Nanobody design against a toluene tolerance protein

The target is a toluene tolerance protein from unclassified Gammaproteobacteria, possibly a single domain of it: MVYSTCPLADDTAAVAVIEKFHDSLINIMQNADSLQFQGRYDTLAPVLESSFDTPLISQVILSRYWSELSEEQQKQFVDLFKRLSISTYASRFDSYSGDSFKTTSVEALKKGRLLIKTELTRQNDKPVKFDYLVHQHAGKWYIISVIADGINDLSLKRAEYAAIINDKGFTNLVNEIENKIKELSGSSTNI

The starting nanobody, numbered sequentially rather than by an antibody scheme, is: QVQLVESGGGLVQAGGSLRLSCAASESLDSIDFMGWFRQAPGPEREFVATIDLLFGSTYYRNSVKGRFTISRDNAKNTVYLQMNNMKPEDTAVYYCAAQVIVTRSGKYYKEYWGQGTQVTVSS

Predicted complex (target, then binder):
């Protein structure tokens, strides 16, 4: 096996994407009460749009089912998944108790990708690992997977959504995701 | 560019076991996901199991969880599906799939499929 190492300047730019995302999470946590869910959502939306390769992630998640969708259904899903992602972070990052992120390592992978390992430290809680698989598209770095405490969200959603489409169809998957977004945005159900 | 060859299918009695193999033409280090899908009589291939080849995480369809195990042998560029306590409803053509996320200027991802191997579970 042959590894291709990225230049240090490439590592710095990729880490900057992650740190900008983390800064926005800290911001919404510090201002959580004044922002409320919708304020946190609106604050995160542009940062997530610039940080995540959501069209690519959507295709990977839907896998073989992606090509069976119409162009309008493909656009629908990309938008839906983006809204789910923003809603999830806005829901989870809703209070501040001295939280801080730090980058712990950067590992070069095949195909020009990087694995950026980070930790979220909170007072009186054990650290939470947030690791990011990133790649370049058109000269910019984007997140293509988040691994939280060893759980790869991309892989999990790929498996879950395949099962739902297979058993109940794409329209039902859309409805389930819409329901999840509503739970995250308006219910007292916490994640 | 990735070719996948399944083997190990056949006839088995209910309660029996089979192991499917999927040999890839490239190193597993260059593939992001591999997995198994199956197609019974009917129009849809259904998800069975998948493995994230970078992180090692495995995921299963609920109806096979606890009975099927996906695993790999990097030296042989091969992924396996161990199927235990098989049931008549497991009867299907089993397909190996691989997904490669494109990280350069090309479009999105590439998906590769094997030819399929028949598994028949008799009661």

Every structure and binding outcome here is a computational prediction, not a measurement.

Trial 1. We begin with T50R, a large predicted regression from the starting design. In the binder's CDR2, T50 hydrogen-bonds to the target's R158. With arginine there, the binder can no longer be placed reliably on the target. A long, positive side chain probably crowds and repels R158 where a small hydroxyl suits it. T50 stays.

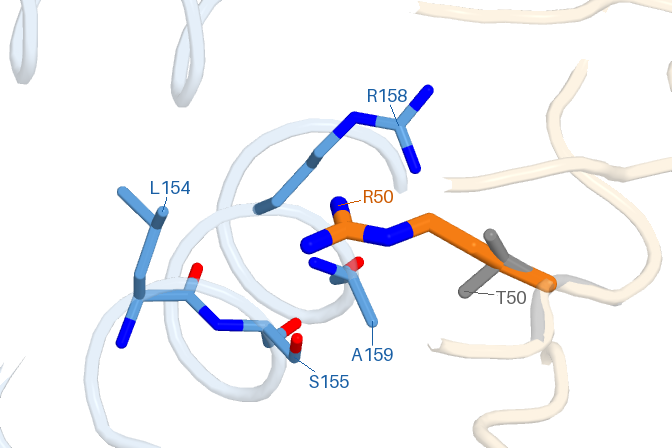
T50R laid onto the earlier design's pose, with the old side chain gray, the new one orange, and target residues L154, S155, R158 and A159 blue. The close-ups each come from a single predicted structure, whose polar contacts are dashed; the text follows the consensus of the predictions, so the two can differ.

Trial 2. Given L54E, predicted binding stays about level. This CDR2 leucine rests against the target's L109 and L133, whereas glutamate keeps only L109. The binder's F55 trades target I147 for L133, perhaps compensating, and its F33 loses target L154. We continue with the starting design.

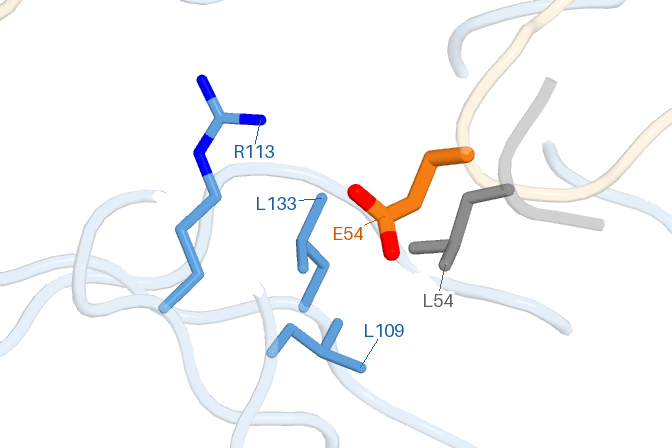
L54E with target residues L109, R113 and L133.

Trial 3. My read on Y108W is a predicted loss in affinity. In CDR3, Y108 lies against the target's L56 and Q59. Tryptophan keeps both and also reaches target H137, so the contacts alone don't explain the loss. The larger ring may fit less comfortably, and we keep tyrosine.

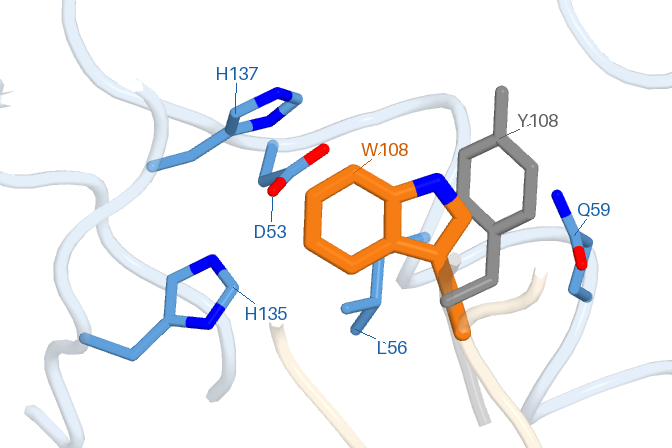
Y108W with target residues L56, Q59, H135 and H137.

Trial 4. After Y59F/T103V, the binder is expected to gain affinity over the starting design. In CDR2, F59 covers the target's S155, L156 and A159 just as tyrosine does, so the hydroxyl looks dispensable. In CDR3, valine replaces threonine's hydroxyl with a methyl, and its contact moves from target H135 to H137. The binder's F55 also reaches target N152, and its G106 backbone hydrogen-bonds to target Q59. Shedding hydroxyls may make these surfaces easier to bury, but neither substitution can be credited alone. Both carry forward in the best design so far.

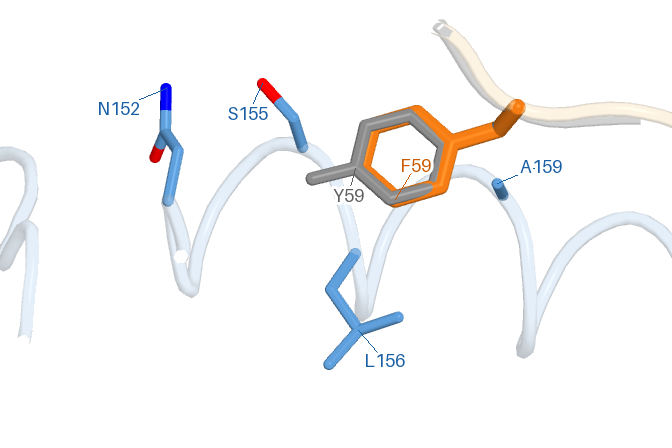
Y59F with target residues N152, S155, L156 and A159.

Trial 5. Computed affinity after F59L stands far below that of the best design so far. Leucine still meets the target's L156 and A159 but misses S155. Farther away, the binder's G106 and Y109 lose their hydrogen bonds to target Q59 and S63, and its F55 leaves target N152, although Y109 picks up target V60. A flat ring at position 59 may help seat the whole binder, and F59 stays.

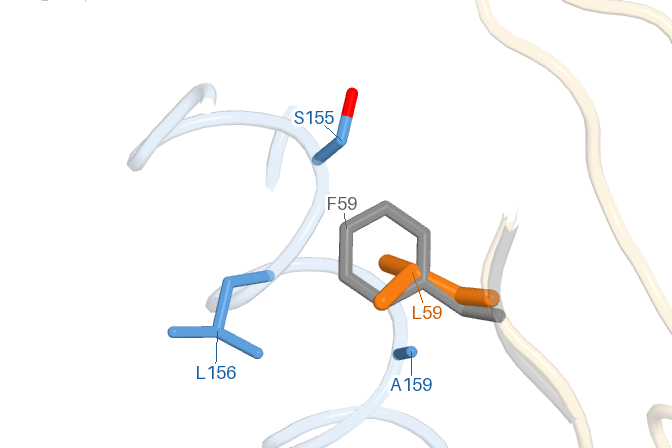
F59L with target residues S155, L156 and A159.

Trial 6. After F59S, the predicted affinity is lower. Serine only grazes the target's S155 and A159 and leaves L156 altogether. The binder also loses the contacts of F33, F55 and G106 with target S155, N152 and Q59, respectively. Again the ring seems useful, though the contacts don't settle why serine costs less than leucine. We keep F59.

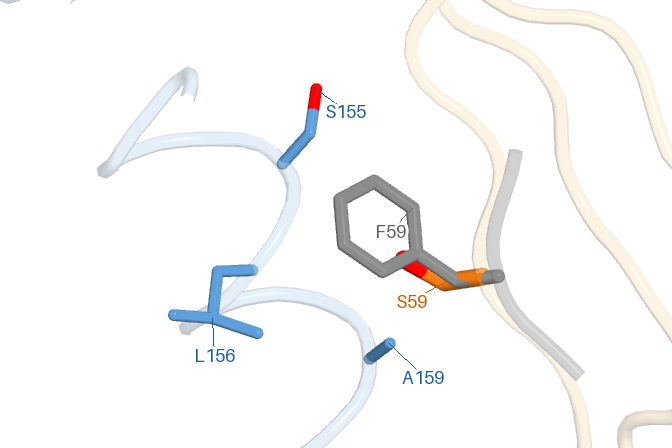
F59S with target residues S155, L156 and A159.

Trial 7. Next is F33L/L54V, a large computed regression from the best design so far. Beforehand, F33 in CDR1 nestles among the target's V60, L154, S155 and R158, while binder L54 meets target L109 and L133. With both side chains smaller, no dependable bound arrangement emerges. Lost hydrophobic packing is plausible, but we can't assign it to either substitution. Both are dropped.

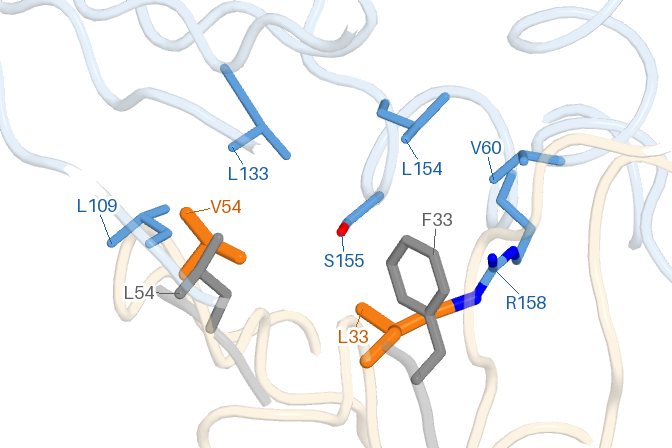
F33L/L54V with target residues V60, L109, L133, L154, S155 and R158.

Trial 8. With S57I, modelled binding drops. This CDR2 serine only skims the target's G150 and N152. Isoleucine presses against N152, but the binder's F55 loses its own contact with that residue. A branched hydrocarbon may be a poor partner for the polar amide, or may displace its neighbour. S57 stays.

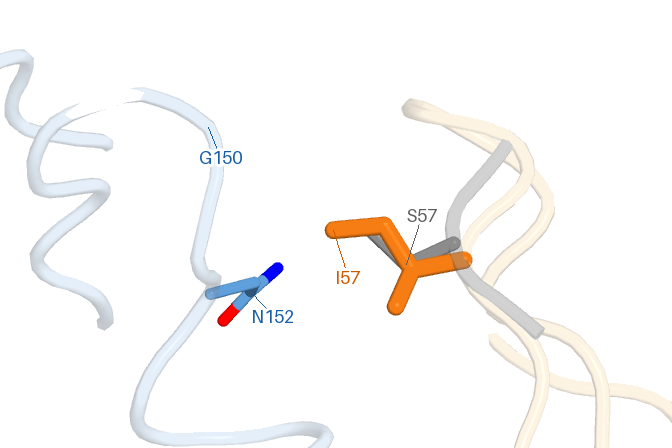
S57I with target residues G150 and N152.

Trial 9. I read L54Y as a loss in predicted affinity. Leucine touches the target's L109 and L133, while tyrosine, despite its size, touches only L109. The rigid ring seems to give up a hydrophobic contact and offer nothing in return, so it is not carried forward.

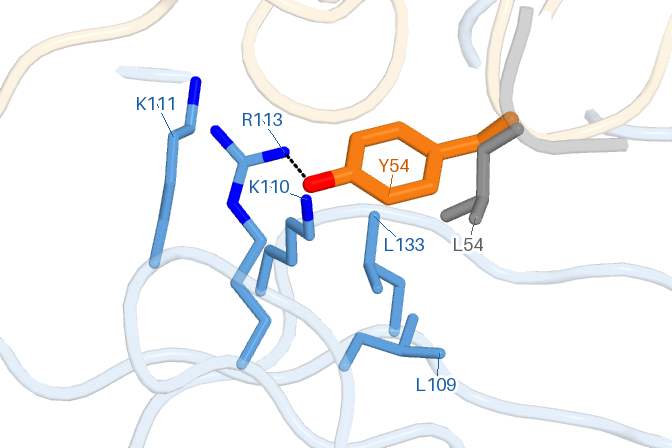
L54Y with target residues L109, K110, K111, R113 and L133.

Trial 10. After L54S/F55W, the binder is expected to show a large loss in affinity. Serine gives up the target's L109 and L133 and merely brushes its R113. Next door in CDR2, tryptophan keeps phenylalanine's contacts with target L115, I147 and N152. Lost packing at position 54, extra bulk at 55, or both could be responsible. Neither substitution is kept.

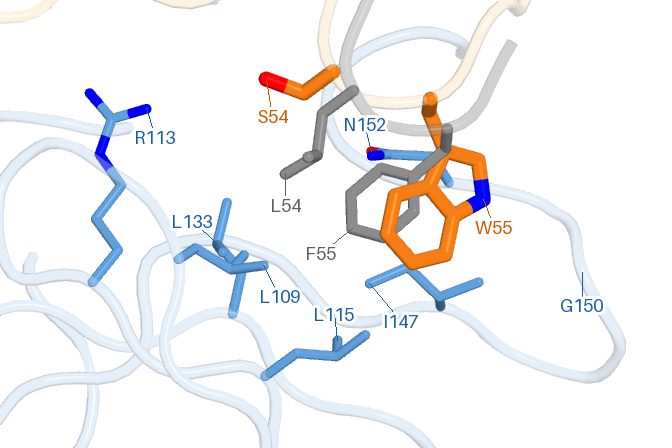
L54S/F55W with target residues L109, R113, L115, L133, I147 and N152.

Trial 11. Predicted affinity after Y108Q stands below that of the best design so far. In that design, Y108 spans the target's P55, L56, Q59 and H137, and its backbone hydrogen-bonds to Q59. Glutamine keeps that bond and adds one to H137, but retains close packing only with L56. The binder's Y109 gains a hydrogen bond to target S63, while both it and binder G106 let go of target Q59. New hydrogen bonds apparently don't repay the ring's broad contact, and Y108 stays.

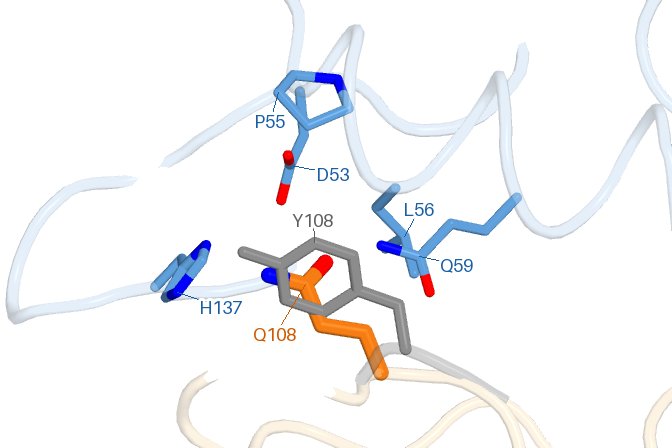
Y108Q with target residues P55, L56, Q59 and H137.

Trial 12. After Y108F, the computed affinity is about the same. Phenylalanine preserves the contacts with target P55, L56, Q59 and H137, including the backbone hydrogen bond. Alongside the tryptophan and glutamine results, this suggests that a single aromatic ring matters here and the hydroxyl adds little. We continue with tyrosine.

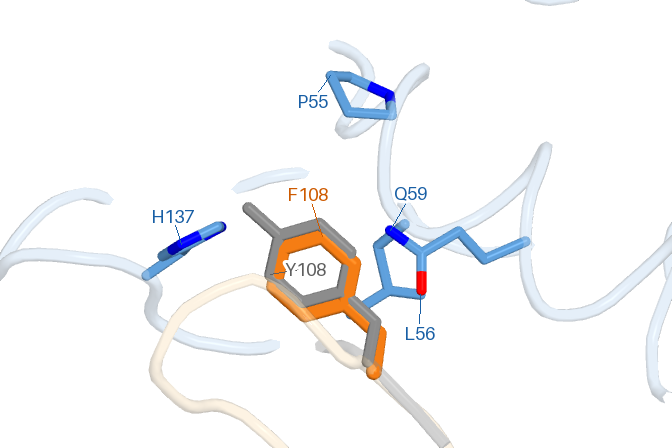
Y108F with target residues P55, L56, Q59 and H137.

Trial 13. Now comes L54E on top of Y59F/T103V, a predicted improvement on the best design so far. Glutamate again keeps the target's L109 and loses L133, and the binder's F55 loses target I147 and N152. These losses don't explain a gain. The negative charge may suit the target's nearby K110, K111 and R113, although it forms no salt bridge in the model. The same substitution is neutral in trial 2, so its benefit may depend on the rest of the binder. E54 carries forward.

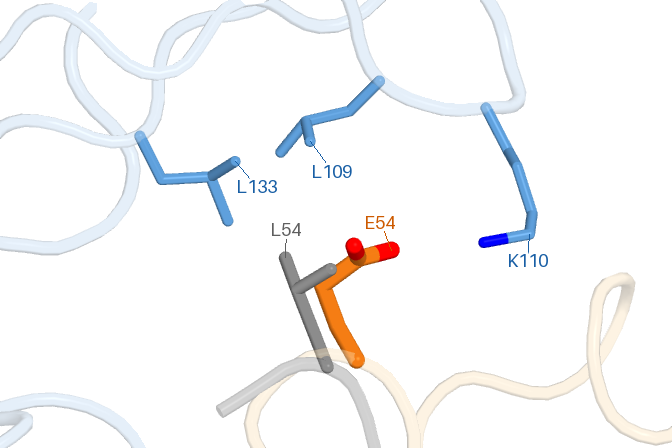
L54E with target residues L109, K110 and L133.

Trial 14. Given Q99L, predicted binding rises. In CDR3, Q99 hydrogen-bonds to the target's R158 and V60 backbone, whereas leucine leans against target S63. The binder's T50 also loses its bond to R158, but framework residue F47 gains contact with target A159 and A162, and binder F55 recovers target I147. Better nonpolar packing may outweigh hydrogen bonds that water could equally supply. L99 carries forward.

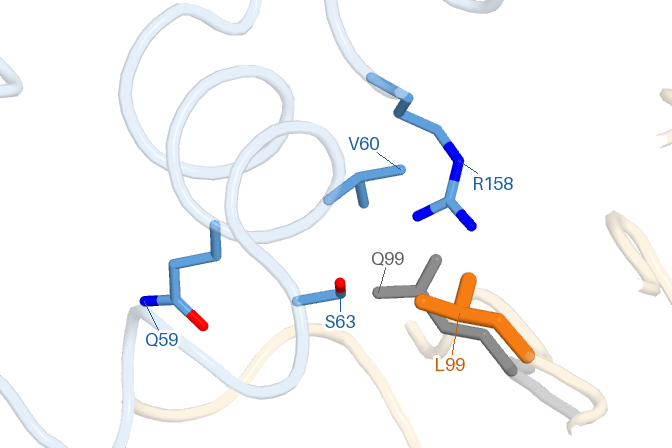
Q99L with target residues Q59, V60, S63 and R158.

Trial 15. My read on Y109Q is an expected loss in affinity. This CDR3 tyrosine lies across the target's Q59, S63 and W66 and hydrogen-bonds to the S63 backbone. Glutamine keeps the S63 interactions and bonds to the Q59 backbone, but loses the packing against Q59 and W66. Binder T50 regains target R158, while binder F47 loses target A159. As at position 108, the ring seems worth more than extra polar bonds, and Y109 stays.

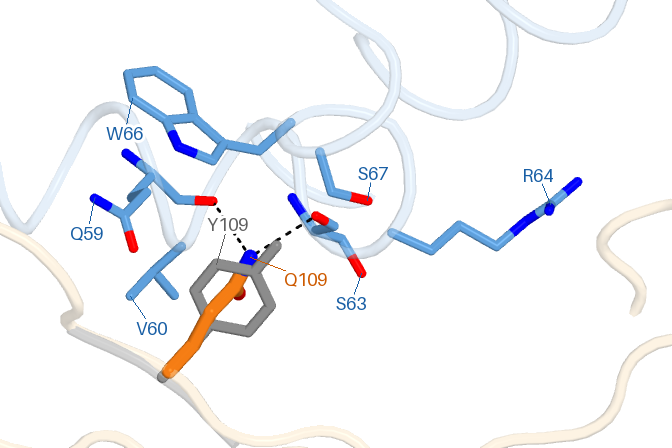
Y109Q with target residues Q59, S63, R64 and W66.

The best design overall carries L54E/Y59F/Q99L/T103V, has a confidently modelled interface, and is predicted to bind far better than the start: QVQLVESGGGLVQAGGSLRLSCAASESLDSIDFMGWFRQAPGPEREFVATIDLEFGSTFYRNSVKGRFTISRDNAKNTVYLQMNNMKPEDTAVYYCAALVIVVRSGKYYKEYWGQGTQVTVSS

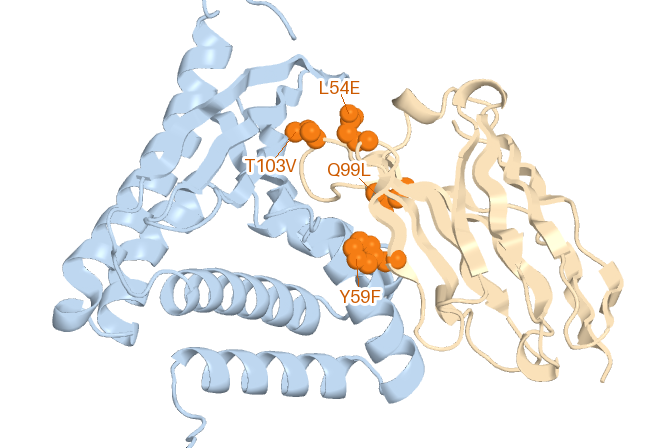
The whole final complex, with the target pale blue, the binder pale orange, and the side chains of L54E/Y59F/Q99L/T103V as orange spheres.

So what does this target want? The predictions favor an interface carried by aromatic rings: binder F59 over target S155, L156 and A159; tyrosine or phenylalanine at binder position 108 over target P55, L56, Q59 and H137; and binder Y109 against target Q59, S63 and W66. The binder's F33, against target L154, S155 and R158, and its F55, against target L115, L133 and I147, fit that picture, though neither is tested alone.

Around those rings, the predictions favor leucine at binder position 99 and, alongside F59 and V103, glutamate at 54. The benefit of F59 and V103 over the starting residues is seen only as a pair. Untested polar contacts complete the modelled interface: binder D29 and D32 pair with the target's basic K110, K111 and R113, binder D52 with target N152 and S155, and binder R61 with target D167.

In the binder, the predictions argue against arginine at 50, tyrosine at 54, isoleucine at 57 and tryptophan at 108, and against the pairs F33L/L54V and L54S/F55W. They also disfavor giving up the ring at 59, 108 or 109, even where the replacement adds hydrogen bonds.